Side-chain edits to a minibinder against a Micrococcales ester cyclase

The surface that the binder covers on this ester cyclase from Micrococcales is made of proline-bearing loops and neighbouring helices, with hydrophobic side chains lying among polar and charged ones. The binder has 79 residues in three helices.

Target sequence: MSADAIAKSVDAMNSHDAKAFAATYAADAVVHDPLYPQPLKGRDAVEQDMVELLRAFPDVSLTVGPLFQDGGTFAAEYTLRGTHQGPLASPGGEIAATGNSFINNAAVFSTFNADGEVTEERRYYDAAGIMAQLGVTPAP

Starting binder sequence: MTKEEYKEIIKIAYEEMEELMAEYLELVKNGEGTEEELEEIKEALRFLMDLAVEAAEAAGEQLNFPYPFLLLYHYILNQ

All structures and changes in binding described here are computed, with none measured in a laboratory. Edits always belong to the binder. Each mutant is made from and compared with the reference, the best design so far, which is initially the starting binder.

The first mutant combines E18->V and Y67->I. In helix 1, E18 grazes target P91, while Y67 in helix 3 rests against target L35, E52 and L53. The modelled interaction gets stronger, and both edits enter the reference. V18 sits more firmly on P91, I67 keeps the tyrosine's partners, and binder L63 settles against target Q38. Compact aliphatic side chains may fit better, though this mutant cannot separate the edits.

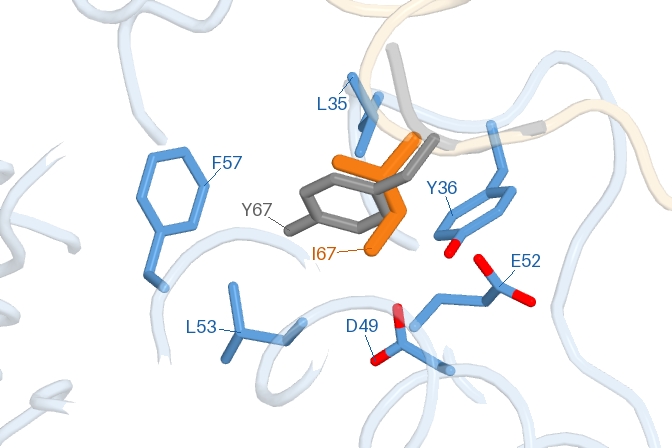
Y67->I beside target L35, E52 and L53, with the old side chain gray, the new one orange and target residues blue. Throughout, dashed lines are the polar contacts of just the one model drawn; the discussion ignores those that don't recur across predictions.

A56->G alters a helix 2 alanine that brushes target Q38, and L72->N a helix 3 leucine lying against target S90 and P91. Together they weaken the modelled interaction. G56 has no lasting contact, and N72 only skims target M131. Glycine may loosen the helix, and asparagine replaces hydrophobic surface with an amide.

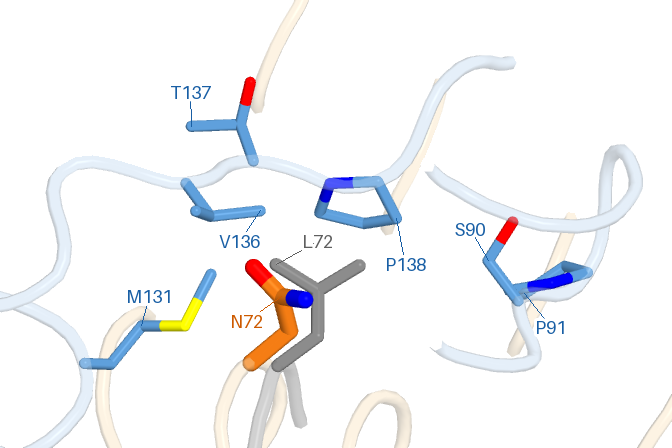
L72->N near target S90, P91 and M131.

E19->K changes a helix 1 residue outside the interface, while I67->H replaces the isoleucine touching target L35, E52 and L53. The modelled interaction gets weaker. H67 hydrogen bonds to target Y36 and D49 but leaves L53, and binder A22 loses target P91. The new bonds may not repay the cost of burying a polar ring.

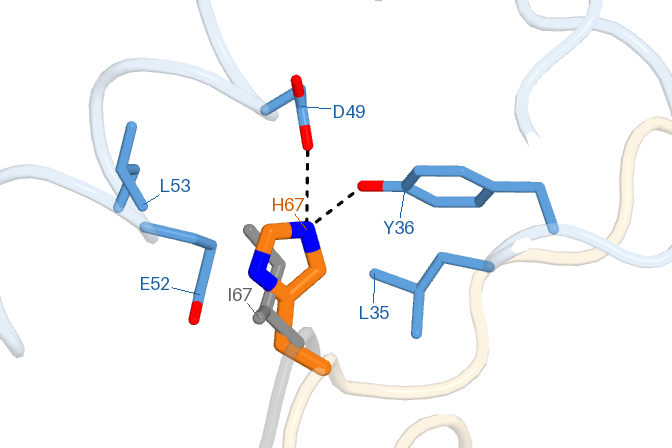
I67->H among target L35, Y36, D49, E52 and L53.

V53->F enlarges a helix 2 residue resting on target P37, and the modelled interaction weakens. F53 reaches Q38 too, and contacts appear elsewhere, but binder M21 and A22 leave target P91 and binder Q62 loses its hydrogen bond to target P39. The ring probably shifts the whole binder.

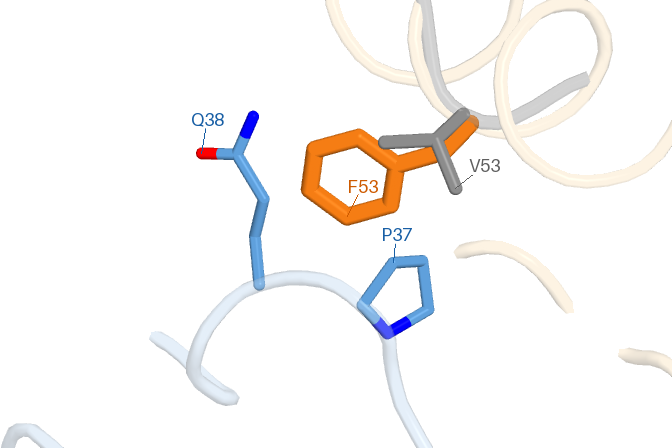
V53->F by target P37 and Q38, with the old binder superposed on the new pose.

Q62->D replaces the loop glutamine that hydrogen bonds to the backbone of target P39. The result is a weaker modelled interaction. D62 merely brushes target Q38 and K41, presumably because aspartate is shorter and cannot donate a hydrogen bond.

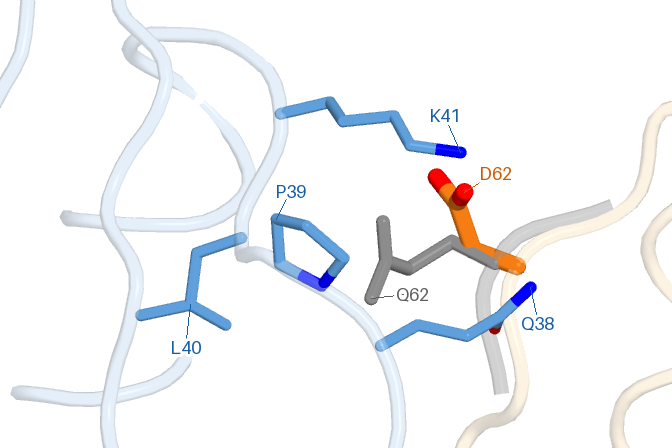
Q62->D beside target Q38, P39, L40 and K41.

V18->I lengthens the side chain lying on target P91. The modelled interaction is essentially unchanged, so valine stays. Isoleucine meets the same proline, and its extra carbon finds no new partner.

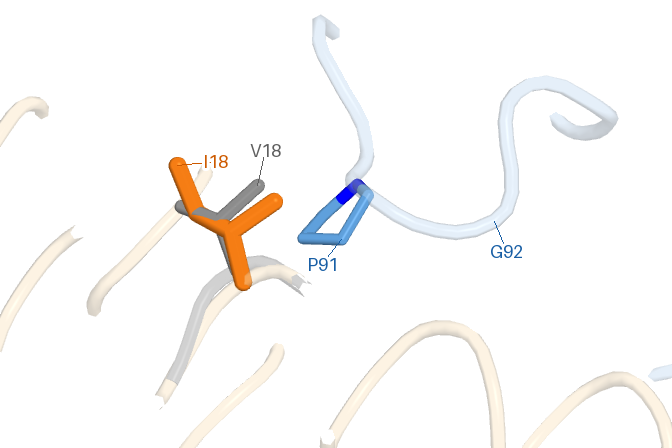
V18->I near target P91 and G92.

V28->M, at a helix 1 contact with target P138, comes with G31->A in a loop clear of the target. The modelled interaction stays about level, and neither edit is kept. Neither new residue holds a target contact, suggesting that the P138 contact is dispensable.

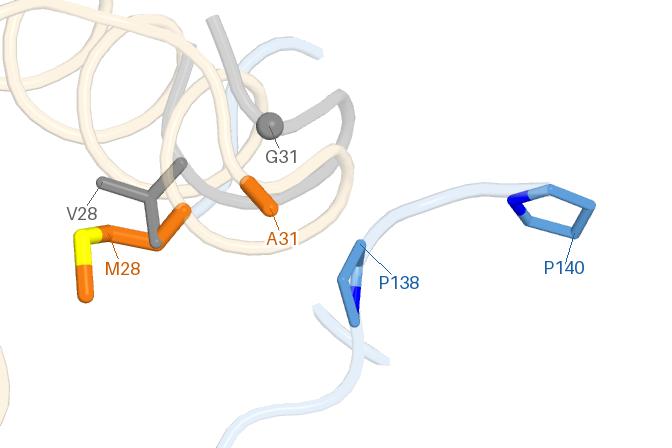
V28->M and G31->A with target P138 and P140.

A56->V puts a branched side chain where alanine lightly meets target Q38. This weakens the modelled interaction. V56 makes no persistent contact, binder L63 shifts its packing from target Q38 to P37, and binder L71 gains target A127. Valine's bulk or lower helix propensity may disturb the nearby binder loop.

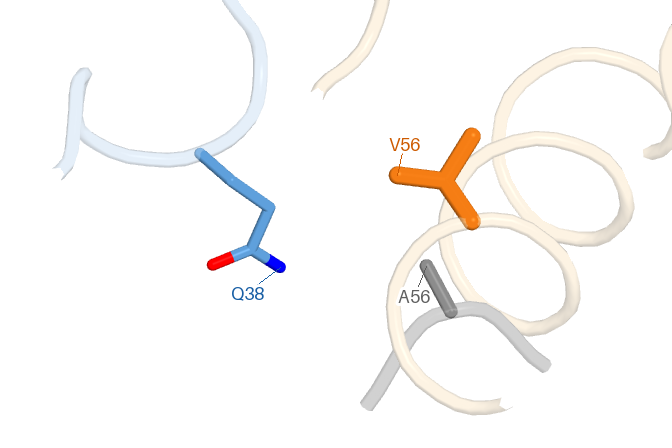
A56->V near target Q38.

V18->E restores glutamate against target P91, alongside F47->I at a helix 2 site off the interface. Little changes in the modelled interaction, and the reference stands. E18 still lies on P91, and I47 makes no contact. Position 18 thus appears tolerant, pointing to Y67->I as the likelier source of the earlier gain.

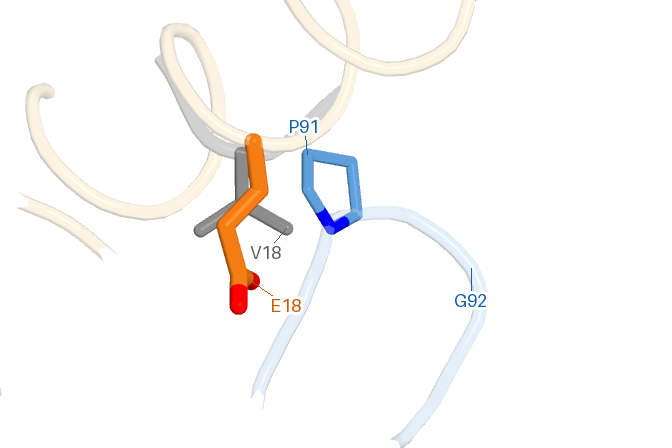
V18->E near target P91 and G92.

T34->S changes a loop residue without a target partner, and L70->F a helix 3 leucine against target L35 and Y36. The modelled interaction strengthens, and this mutant becomes the reference. S34 remains unengaged, while F70 extends to target P37, although binder M21 and L72 leave target P91 and L63 loses its packing against target Q38. Aromatic rings pair well with proline, making F70 the plausible but unproven cause.

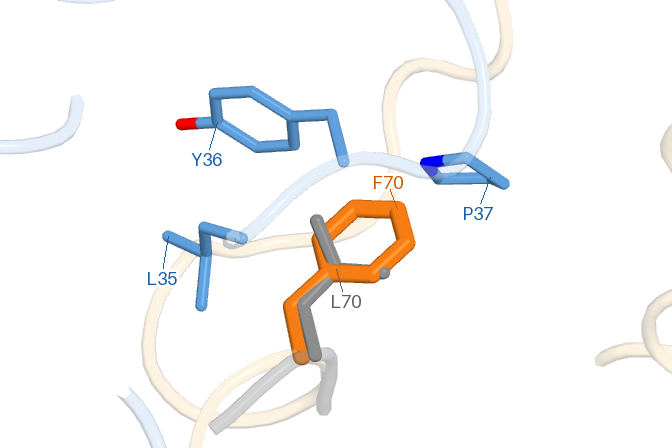
L70->F against target L35, Y36 and P37.

E26->S lies away from the target in helix 1, whereas L71->F replaces a helix 3 leucine nestled among target L35, F57, I130 and M131. The pair gives a weaker modelled interaction. S26 touches nothing on the target and F71 keeps the same neighbours, so the contacts offer no explanation, though the pocket may fit a rigid ring poorly.

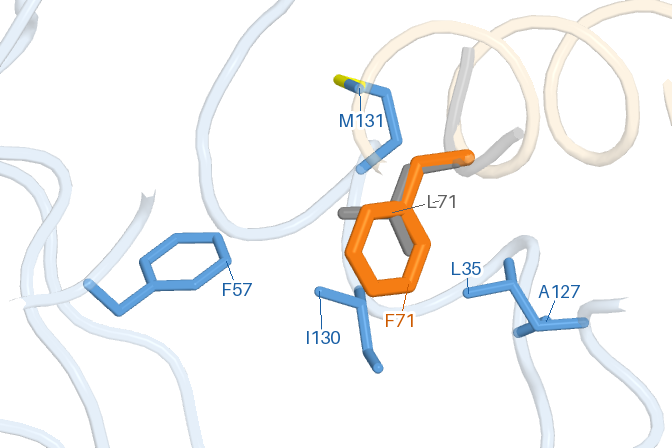
L71->F among target L35, F57, I130 and M131.

L63->D changes a loop residue whose backbone hydrogen bonds to target Q38, and L72->I one now touching target M131. The modelled interaction becomes far weaker. The binder cannot be placed reliably, leaving its new contacts unknown. A charge replacing leucine may upset the loop, or isoleucine's branching may strain helix 3.

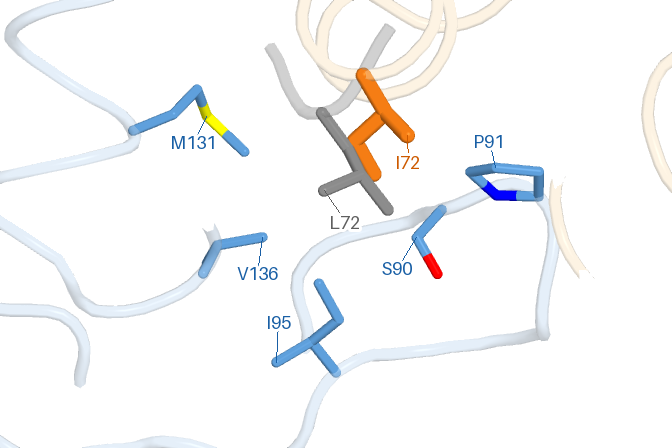
L72->I with target S90, P91, I95, M131 and V136.

E57->Y replaces a helix 2 glutamate grazing target Q38, and Q62->S the glutamine that now touches target L40 and bonds to the K41 backbone. A much weaker modelled interaction follows. Y57 finds no stable partner, and S62 only brushes Q38. Serine, like aspartate, seems too short to reach the target backbone, although tyrosine may share the blame.

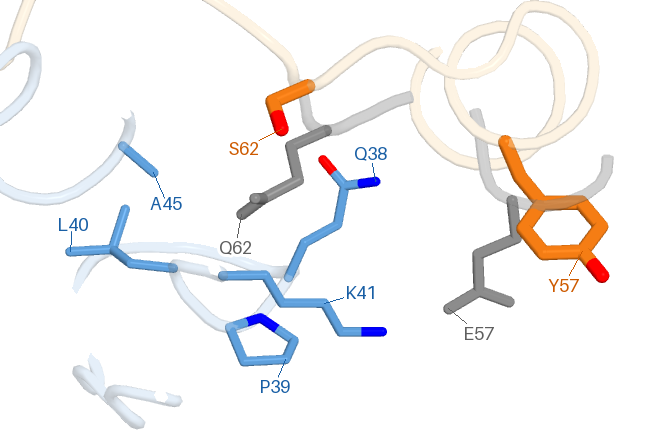
Q62->S and E57->Y near target Q38, P39, L40 and K41.

P68->E introduces a charge early in helix 3, where proline contacts target A56 and L88. The modelled interaction gets stronger, and the edit joins the reference. E68 keeps L88, forms a salt bridge with target R55, and both rests on and hydrogen bonds to target H84. These gains apparently outweigh repulsion from nearby target E52.

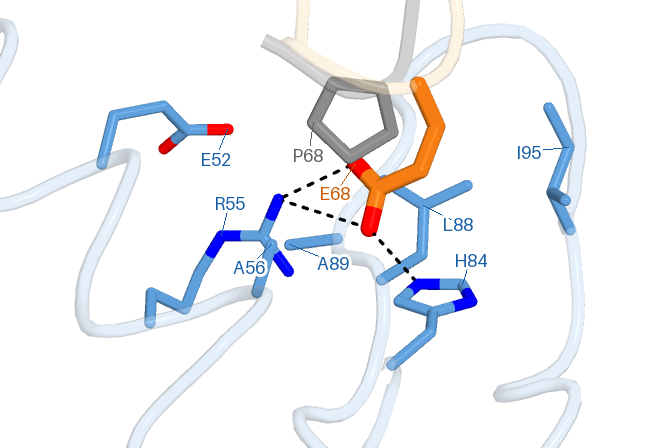
P68->E among target E52, R55, H84 and L88.

L63->P alters the residue backbone-bonded to target Q38. Its companion, H74->N, removes a helix 3 histidine that bonds to the backbone of target P34 and L35 and lies against L35, A127 and A128. The modelled interaction weakens sharply, with no dependable placement of the binder. Proline lacks a backbone amide hydrogen and asparagine lacks histidine's ring and reach, so either could break an anchor.

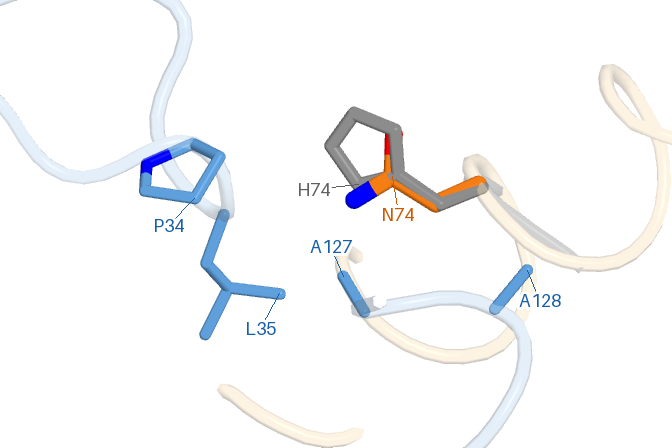
H74->N by target P34, L35, A127 and A128, with the mutant superposed on the reference pose.

A56->Q and E57->K change neighbours that both skim target Q38. The modelled interaction is far weaker, and the binding geometry is too uncertain to assign contacts. Every mutant replacing binder A56 has fared worse, suggesting a need for a small, helix-favoring residue, but the charge reversal may also contribute.

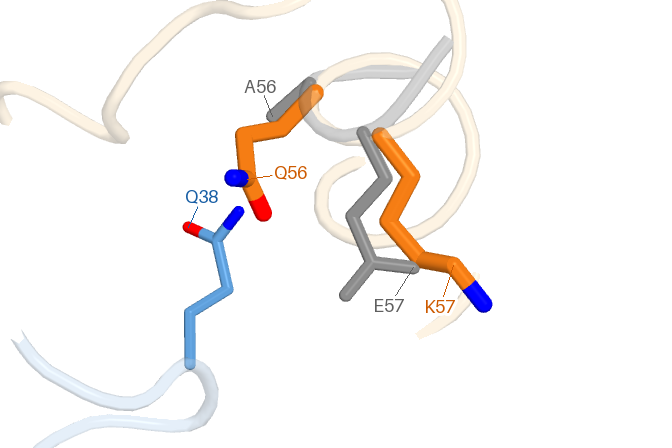
A56->Q and E57->K near target Q38, with the mutant superposed on the reference pose.

In helix 1, Y14->T changes a residue off the interface and L25->P one resting on target V136. The modelled interaction gets weaker. Neither new residue engages the target. Proline probably distorts the helix, and losing the tyrosine might affect the binder's own packing.

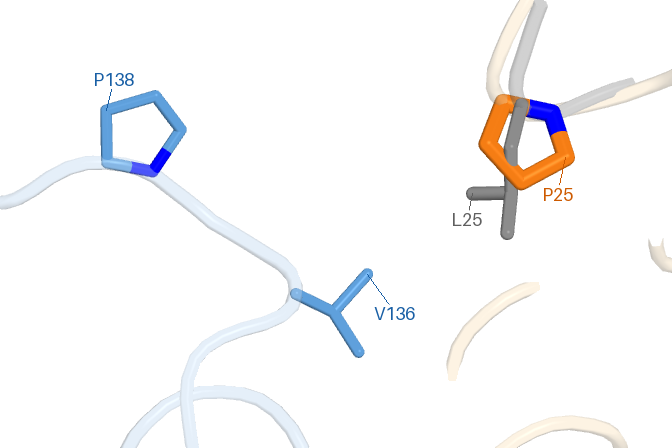
L25->P near target V136 and P138.

The best design overall carries E18->V, T34->S, Y67->I, P68->E and L70->F. Its modelled interaction is far stronger than the starting binder's, and its interface is predicted with confidence.

Final binder sequence: MTKEEYKEIIKIAYEEMVELMAEYLELVKNGEGSEEELEEIKEALRFLMDLAVEAAEAAGEQLNFPIEFFLLYHYILNQ

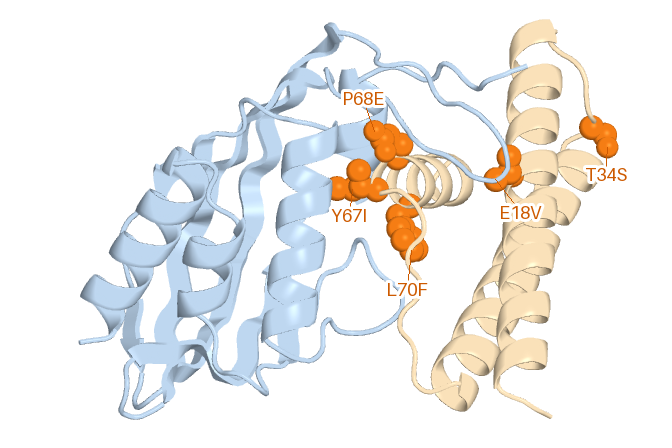
The final complex, with the target pale blue, the binder pale orange and side chains differing from the start as orange spheres.

The predictions favor a binder whose helix 3 covers the hydrophobic surface around target L35, with aliphatic residues at 67 and 71 and phenylalanine at 70 reaching target P37. Glutamate at 68, facing target R55 and H84, is the only gain traced to a single edit. Binder H74 bonds to the target backbone, while Y75 and N78, never edited, lie along the helix bearing target A128 and M131.

The predictions also favor preserving binder loop residues 61 to 63, with their backbone bonds to target Q38 and a glutamine at 62 long enough to reach the backbone of target P39 and K41. Beside that loop, binder positions 53 and 56 do best as valine and alanine, whereas 18 and 28 appear tolerant. The changes to avoid are extra bulk at 53 or 56 and a shorter side chain at 62. On the less certain evidence of paired edits, so are polar residues at 63, 67 or 72, a ring at 71, loss of histidine at 74, and proline at 25 or 63.